# Fitting a nanobody around a glutamate on a copper-binding protein

A glutamate sits on a strand in the middle of this binding site, with a methionine on one side and a phenylalanine on the other. It offers a binder a negative charge, a short carbon chain to lean against and a stretch of backbone available for hydrogen bonds. The target it belongs to is a copper-binding protein from unclassified Acidobacteriota, or possibly one domain of that protein.

Target sequence: MMILKATLSVSCRQQLRVNDAPATPTPATVTGTPLELPSPVIGKPYFGTGVITIINRKEGGIEIKHEEIKGLMPAMTMEFLVKTRSLLNEVQVGNRVDFTVVETGKGEFITELKKTVQ

Starting nanobody: EVQLVESGGGLVQAGGFLRLSCELRGSTFRNRPMAWFRQAPGKEREFVAGMGMYTEYAEFVKGRFTISRDNAKSTVYLQMSSLKPEDTAIYFCARTWSYFGPFTEENVAYWGRGTQVTVSS

The predicted pose of the binder on its target:
Amino acid sequence: MMILKATLSVSCRQQLRVNDAPATPTPATVTGTPLELPSPVIGKPYFGTGVITIINRKEGGIEIKHEEIKGLMPAMTMEFLVKTRSLLNEVQVGNRVDFTVVETGKGEFITELKKTVQ
Amino acid sequence: EVQLVESGGGLVQAGGFLRLSCELRGSTFRNRPMAWFRQAPGKEREFVAGMGMYTEYAEFVKGRFTISRDNAKSTVYLQMSSLKPEDTAIYFCARTWSYFGPFTEENVAYWGRGTQVTVSS
Repeated sequence: MMILKATLSVSCRQQLRVNDAPATPTPATVTGTPLELPSPVIGKPYFGTGVITIINRKEGGIEIKHEEIKGLMPAMTMEFLVKTRSLLNEVQVGNRVDFTVVETGKGEFITELKKTVQ
Repeated sequence: EVQLVESGGGLVQAGGFLRLSCELRGSTFRNRPMAWFRQAPGKEREFVAGMGMYTEYAEFVKGRFTISRDNAKSTVYLQMSSLKPEDTAIYFCARTWSYFGPFTEENVAYWGRGTQVTVSS
């Protein structure tokens, strides 16, 4: 249980500075709190947009170089699982897509995925 | 086929250190959430460390273990230091569905076979 002296911090858990991720490490920063590290609300849709860089049809995964997903994560390249593999049938690497990700309590899944018209 | 292959376990004296490795084979690795769990003899499997959007450590290992990853090698690591006899367990690598935690057995997608760590006093 770490401290968060400067905190407001939720001393109940320690948040990592992601060392290998491309995300900017926004460590517990300055106000001494991990306030930039939200917990997703179960059932709430979060909306993203980006370009597909890899599709893993066998596992139902899709890697997207995406812009900031407000309230959830900064712009980065990340692999997401889709809730239903048929969502991958309409897209291919290089497509720009709009997508919805939802926290289910057992993980975060893309629930909607569609190419943008361009 | 997706496989998680742990290595790096062994026998070490108290106060020593080990680095466990877990290679993901048969799938893409980059930025997938990964975790380490352990199971001591006669006990339930318990969370040790996880890495998704954030890193999380179980209370008992904070300050002594560090999880990290190397996406080019499709490998997650657990660097263990200041080892104690109570750290003796089979350590399991896991791929999980949760980017934000908590890391629980219920949200593990795939388990590795485990690697034994034995810490002698």

Residues are numbered sequentially along each chain, without an antibody numbering scheme. All structures and binding changes here are computed predictions, and none has been measured.

The 121-residue nanobody starts with all three binding loops on the target. CDR1 lies near target Glu59, Glu63 and the central Glu79, while CDR2 reaches Met76 and the region around Leu16. CDR3 covers a largely hydrophobic surface that includes target Leu72, Met73, Met78 and Leu81. Each design is made from the template, meaning the best design so far, and every replacement is in the binder.

## 1. Tyr99Phe

The Tyr99Phe variant is predicted to bind about as well as the template. In CDR3, Tyr99 rests against target Met78 and hydrogen bonds to the backbone of Glu79. Phenylalanine lacks the hydroxyl and loses that bond, but its ring also reaches target Met73 and Met76. As the binder shifts, its Arg95 gains a salt bridge to target Glu79. These changes may cancel out, and the template keeps tyrosine.

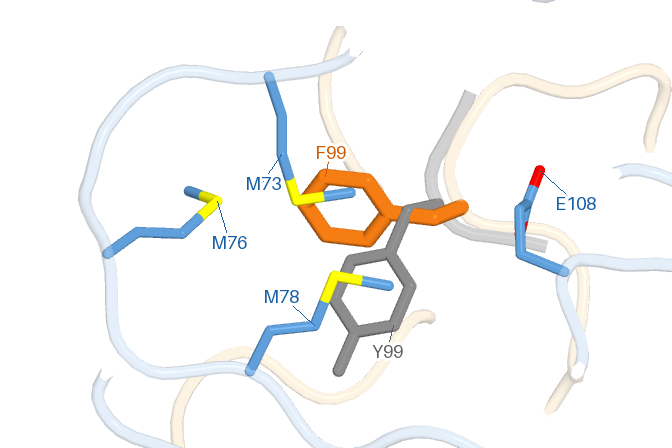
Tyr99Phe with the old binder laid onto the new pose, showing the old side chain in gray, the new in orange, and target Met73, Met76, Met78 and Glu108 in blue. Each close-up shows one of several predicted models, with close polar atoms joined by dashes; a bond that most other predictions lack is treated as absent in the text.

## 2. Arg30Asp and Glu59Tyr

After Arg30Asp and Glu59Tyr, the modelled interface is about as stable as before. Arg30 in CDR1 forms a salt bridge with target Glu63, whereas aspartate finds no lasting partner. The binder's own position 59, in CDR2, makes no consistent contact with either side chain. That salt bridge therefore looks dispensable, though neither replacement is kept.

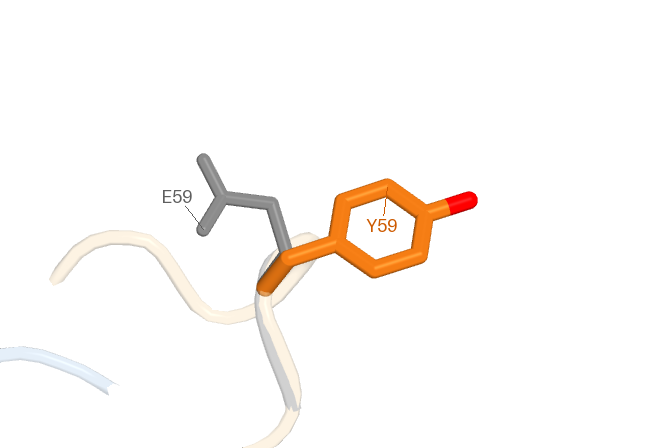
Binder Glu59Tyr, with the old binder laid onto the new pose and no target residue near enough to draw.

## 3. Asn31Met and Ser98Val

Built into the template, Asn31Met and Ser98Val tighten predicted binding. Position 31 in CDR1 trades a hydrogen bond to the backbone of target Thr77 for a light touch on Glu79. Val98 in CDR3 skims target Gly107 and Glu108, as serine does, and also brushes Lys106.

The gain may come from elsewhere: the binder resettles, bringing its Phe29 against target Ile54, Asn56 and Glu79. Neither replacement can be credited alone, and both enter the template.

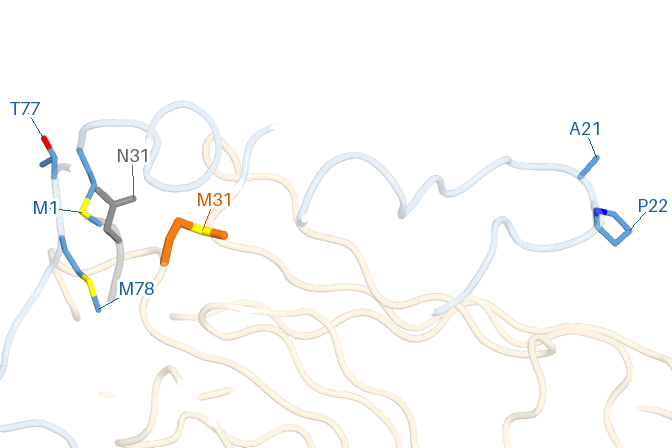
Asn31Met, with target residues including Pro22, Thr77 and Met78.

## 4. Ser27Gly, Tyr57Trp and Tyr99Asn

When Ser27Gly, Tyr57Trp and Tyr99Asn are modelled together, the complex is destabilized. The variant has no reliable placement, so only the old contacts offer clues. Ser27 hydrogen bonds to target Glu59, Tyr57 has no regular partner, and Tyr99 lies against target Met78, Glu79 and Glu108. Since phenylalanine is tolerated at 99, losing the ring is a plausible cause, though the other replacements may contribute. The template stands.

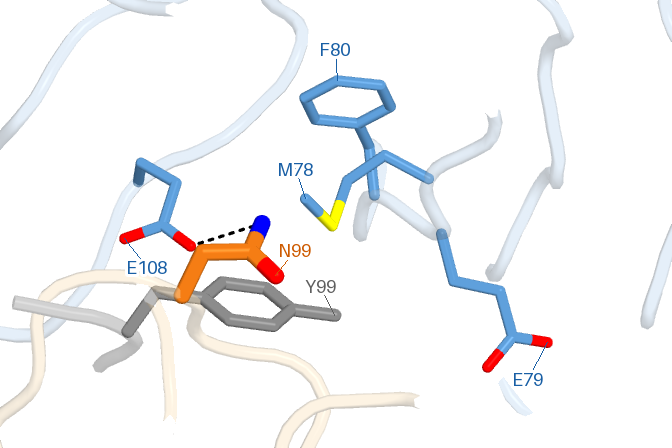
Tyr99Asn beside target Met78, Glu79, Phe80 and Glu108.

## 5. Arg30Pro, Met31Arg and Trp97Tyr

The predicted outcome of Arg30Pro, Met31Arg and Trp97Tyr is a large improvement in target engagement. Pro30 only grazes target Glu79, like the arginine before it. Position 31 goes from brushing that glutamate to lying against it and bonding to it through the binder backbone. In CDR3, Tyr97 keeps tryptophan's contact with target Leu81 and adds Lys106 and Phe109.

The pose also moves, giving binder Thr28 and Phe29 new contacts with target Glu59, while binder Tyr54 loses a hydrogen bond to the backbone of target Leu37. Proline may stiffen CDR1, arginine suits the acidic surroundings, and the smaller ring may fit better. Their shares cannot be separated, and all three are carried forward.

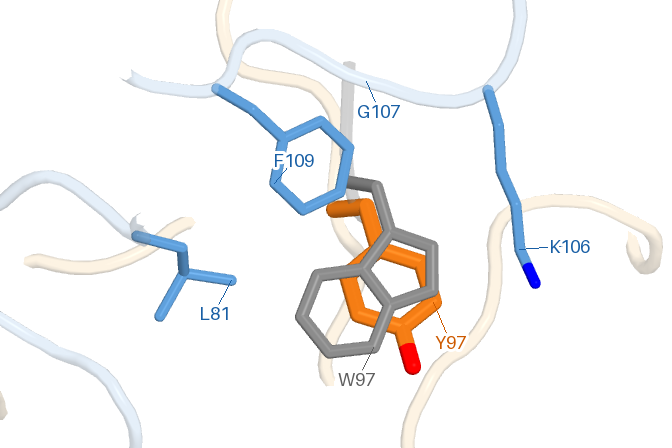
Trp97Tyr among target Leu81, Lys106, Gly107 and Phe109.

## 6. Tyr97Pro and Tyr99Phe

With Tyr97Pro and Tyr99Phe in place, the binder is predicted to fall far short of the template. Pro97 meets target Gly107 but gives up Leu81, Lys106 and Phe109. Phe99 stays on target Met78 and loses the bond to the Glu79 backbone. Tyr99Phe alone is neutral in the starting design, so suspicion falls on proline, which removes an aromatic ring and constrains the loop. Both tyrosines stay.

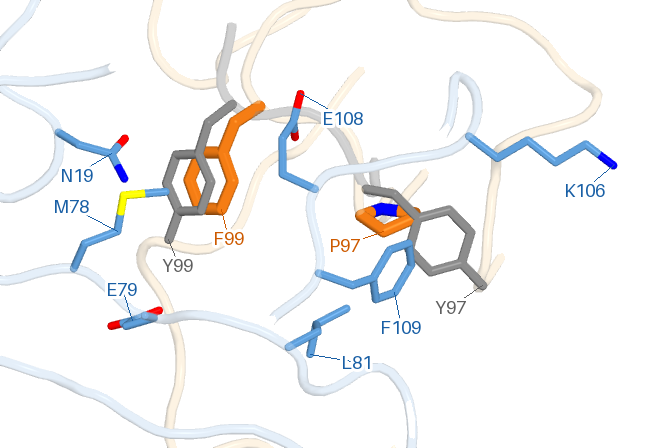
Tyr97Pro and Tyr99Phe, with target residues including Met78, Glu79, Leu81, Lys106 and Phe109.

## 7. Phe100Leu

The Phe100Leu variant is expected to bind far more weakly than the template. Phe100 in CDR3 nestles among target Pro40, Leu72, Met73 and Glu108, and with leucine the binder finds no dependable pose. Leucine is also hydrophobic, so this patch probably needs the reach and flat face of the ring. Phenylalanine is retained.

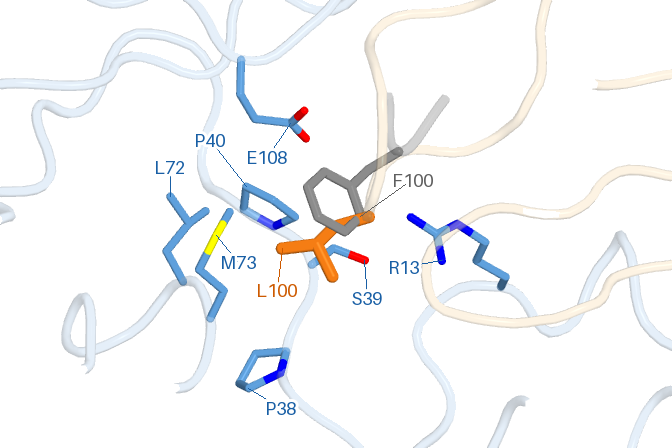
Phe100Leu, with target residues including Pro40, Leu72, Met73 and Glu108.

## 8. Arg95Lys

After Arg95Lys, the computed interface is much less stable. Arg95 in CDR3 forms a salt bridge with target Glu59, which lysine hardly reaches. Binder Ser27, Thr28 and Phe29 also lose contacts with that glutamate as the pose changes, and a new salt bridge from binder Arg32 to target Glu79 does not compensate. Arginine's length and broad charged tip may hold this whole cluster together, and the template keeps it.

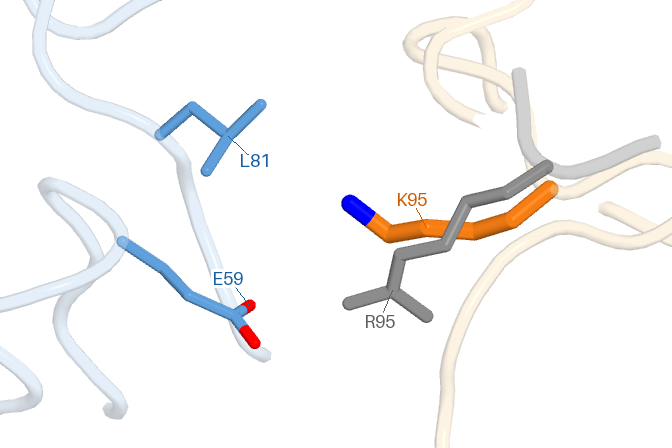
Arg95Lys beside target Glu59 and Leu81.

## 9. Arg31Phe

Introduced into the template, Arg31Phe greatly loosens predicted binding. Arginine's close packing and backbone hydrogen bond with target Glu79 give way to glancing contacts with Met78 and Glu79. Further along CDR1, hydrogen bonds to target Asn56 and Glu59 disappear. A rigid, uncharged ring seems to seat the loop less well on this acidic surface than a flexible, positive chain. Arg31 stays.

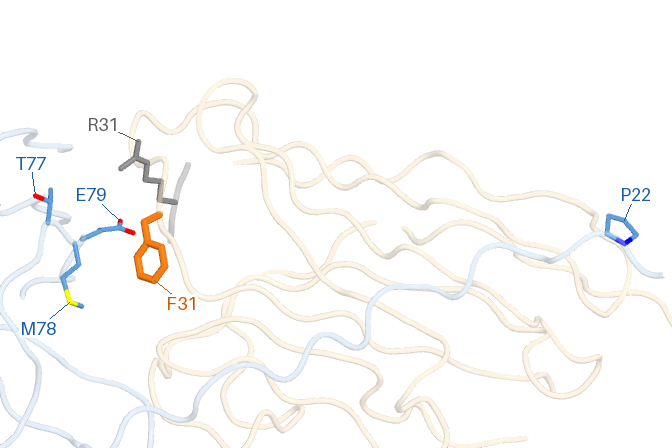
Arg31Phe near target Pro22, Thr77, Met78 and Glu79.

## 10. Arg32Ser, Tyr54His and Pro102Ile

When Arg32Ser, Tyr54His and Pro102Ile are modelled, the complex is severely destabilized. In the template, Arg32 of CDR1 hydrogen bonds with target Glu79 and lies along both it and Leu81. Tyr54 of CDR2 meets target Leu37 and Pro38, while Pro102 of CDR3 has no persistent contact. Serine is probably too short to replace arginine, but with three replacements and no trustworthy pose, the cause remains open. None is adopted.

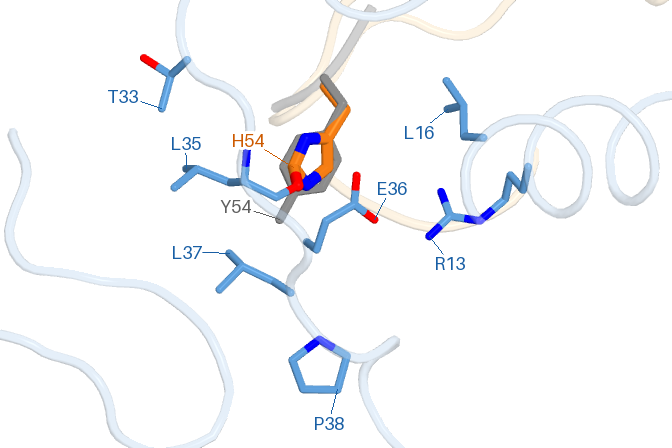
Tyr54His, with target residues including Arg13, Leu16, Leu37 and Pro38.

## 11. Ala109Glu

For engagement of the target, the computed result of Ala109Glu is an improvement. Alanine at this CDR3 position makes no sustained contact, and glutamate only just reaches target Leu81. The binder shifts, but so faint a contact does not explain the gain. Glu109 joins the template.

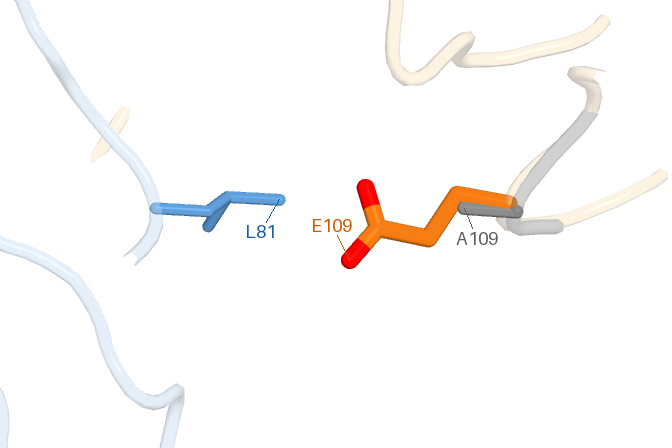
Ala109Glu near target Leu81, with the old binder laid onto the new pose.

## 12. Arg32Asn and Phe100Tyr

With Arg32Asn and Phe100Tyr in place, the binder is expected to underperform the template by a wide margin. Its position on the target becomes uncertain. Asparagine lacks the long chain that Arg32 lays against target Glu79 and Leu81, and tyrosine adds a polar hydroxyl to the ring facing target Pro40, Leu72 and Met73. Either could be responsible, and both are dropped.

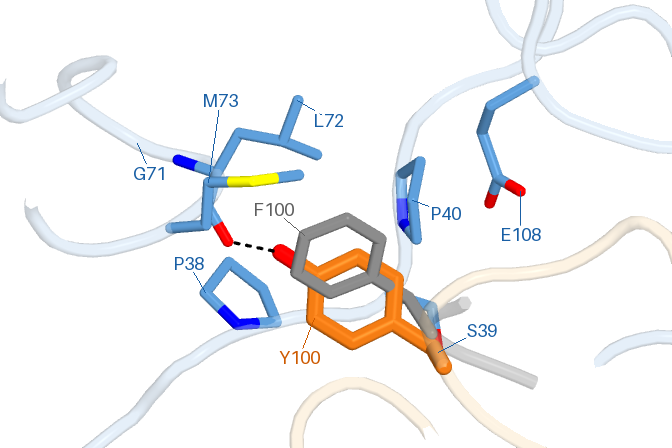
Phe100Tyr, with target residues including Pro40, Gly71, Leu72, Met73 and Glu108.

## 13. Pro30Thr and Glu109Ala

The variant carrying Pro30Thr and Glu109Ala is predicted to bind much more weakly than the template. Pro30 and Glu109 lightly touch target Glu79 and Leu81 respectively, and their replacements lose even that. In the altered pose, binder Thr28 loses its hydrogen bonds to target Asn56 and Glu59, although binder Val2 and Arg32 gain contacts with the latter.

Restoring alanine undoes an earlier gain, but this loss is larger, hinting that proline helps shape CDR1. The template is unchanged.

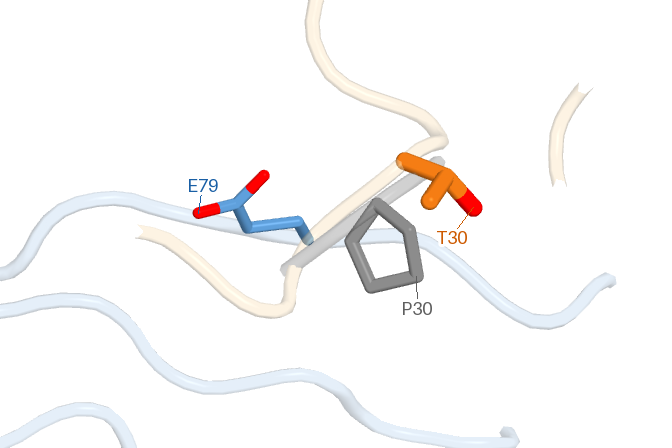
Pro30Thr beside target Glu79.

## 14. Arg32Tyr

After Arg32Tyr, the predicted interface is far less stable. Arginine combines hydrogen bonds to target Glu79 with packing along Glu79 and Leu81, whereas the tyrosine variant cannot be placed with any certainty. This time position 32 changes alone, so the loss belongs to it. A bulky neutral ring probably cannot follow arginine's path across the strand, and Arg32 remains.

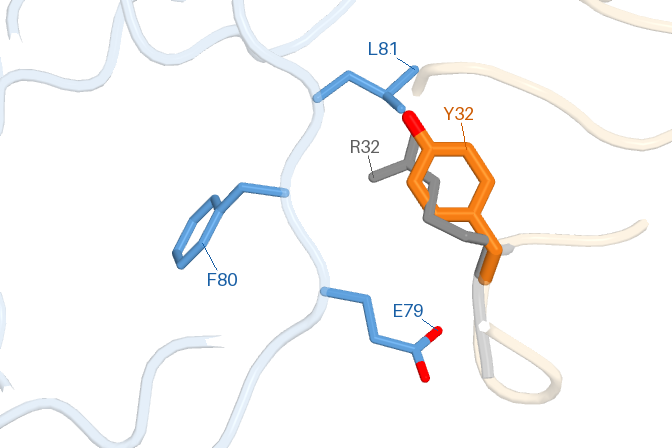
Arg32Tyr, with the variant laid onto the earlier design's pose beside target Glu79, Phe80 and Leu81.

## 15. Glu56Asp and Asn107Tyr

Engineered into the template, Glu56Asp and Asn107Tyr loosen predicted binding. Position 56 in CDR2 goes from no lasting contact to grazing target Arg13. In CDR3, Asn107 brushes target Lys106, while tyrosine presses against Gly105, Lys106 and Gly107. Binder Val98 also settles onto target Gly107, but binder Phe100 loses its contact with target Glu108. Extra bulk on this loop may pull CDR3 out of a better position, though the replacements are not tested separately. Neither is kept.

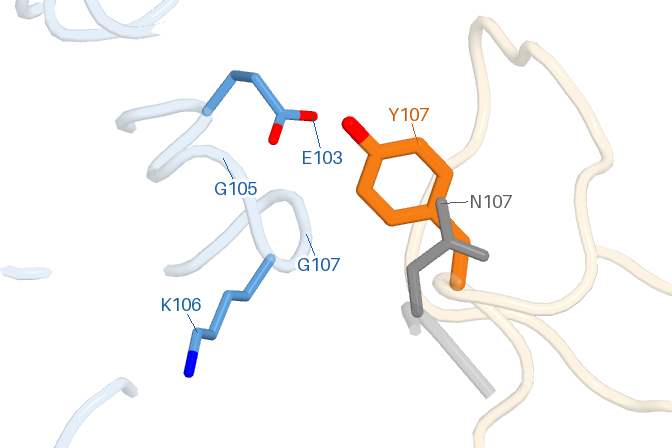
Asn107Tyr near target Glu103, Gly105, Lys106 and Gly107.

## 16. Phe29Lys and Arg32Lys

When Phe29Lys and Arg32Lys are modelled, the complex is strongly destabilized, with no convincing pose. In the template, Phe29 spreads across target Ile54, Asn56, Glu59, Gly61, Ile62 and Glu79, a surface that slender lysine is unlikely to cover. Lys32 preserves the charge next to target Glu79 but lacks arginine's hydrogen-bonding geometry. Positive charge alone seems insufficient here, and the template holds.

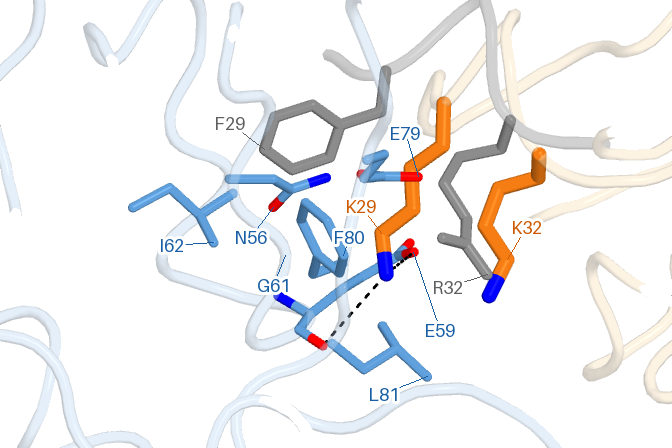
Phe29Lys and Arg32Lys, with target residues including Asn56, Glu59, Ile62, Glu79 and Leu81.

## 17. Phe29Asn, Tyr54Trp and Glu56Gln

The predicted outcome of Phe29Asn, Tyr54Trp and Glu56Gln is a large loss of target engagement. No clear pose emerges. Small, polar asparagine would probably leave much of Phe29's footprint bare, and tryptophan may crowd the spot where binder Tyr54 meets target Leu37. Binder Glu56 has no regular contact to lose. Phe29 is again a suspect without being isolated, and all three replacements are discarded.

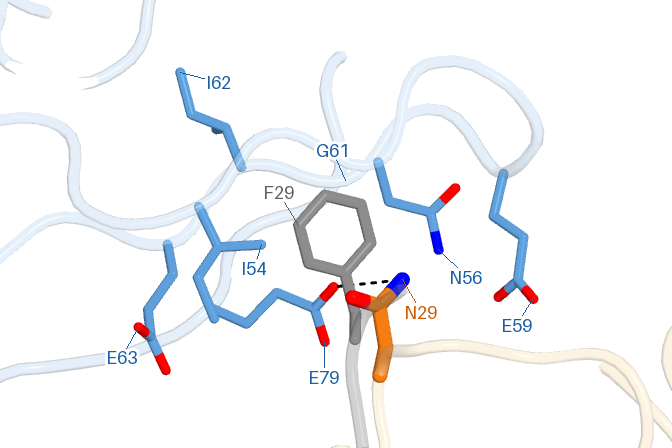
Phe29Asn, with target residues including Ile54, Asn56, Glu59, Ile62 and Glu79.

## The resulting nanobody

The best design overall is design 11, which is predicted to bind far better than the start and has a confidently modelled interface. It carries Arg30Pro, Asn31Arg (by way of methionine), Trp97Tyr, Ser98Val and Ala109Glu.

Final sequence: EVQLVESGGGLVQAGGFLRLSCELRGSTFPRRPMAWFRQAPGKEREFVAGMGMYTEYAEFVKGRFTISRDNAKSTVYLQMSSLKPEDTAIYFCARTYVYFGPFTEENVEYWGRGTQVTVSS

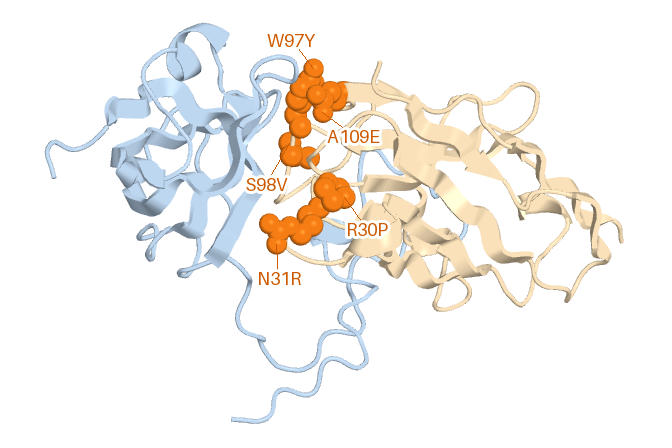
The whole final complex, with the target in pale blue, the binder in pale orange and the side chains that differ from the start as orange spheres.

## What this target wants from a binder

The predictions favor arginines facing the target's glutamates. In the final complex, binder Arg31 forms salt bridges with target Glu63 and Glu79, binder Arg32 lies along and hydrogen bonds to target Glu79, and binder Arg95 pairs with target Glu59. Small hydroxyl-bearing residues at binder positions 27 and 28 add hydrogen bonds nearby, perhaps helped by Pro30.

They also favor well-fitted aromatic rings. Binder Phe29 covers the surface around target Ile54 and Ile62. In CDR3, Tyr97 sits on target Leu81 and Phe109, and Phe100 occupies the patch formed by target Pro40, Leu72 and Met73. Binder position 99 appears to need a ring against target Met78, with the hydroxyl optional at least in the starting design. Glutamate is preferred over alanine at binder position 109, for unclear reasons.

The clearest things to avoid are rings in place of Arg31 or Arg32, lysine at 95 and leucine at 100. Combined replacements also argue, less firmly, against polar residues at 29, proline at 97 and extra bulk at 107. In these predictions, matching charge or hydrophobicity is not enough at the key positions, where side-chain shape appears to matter too.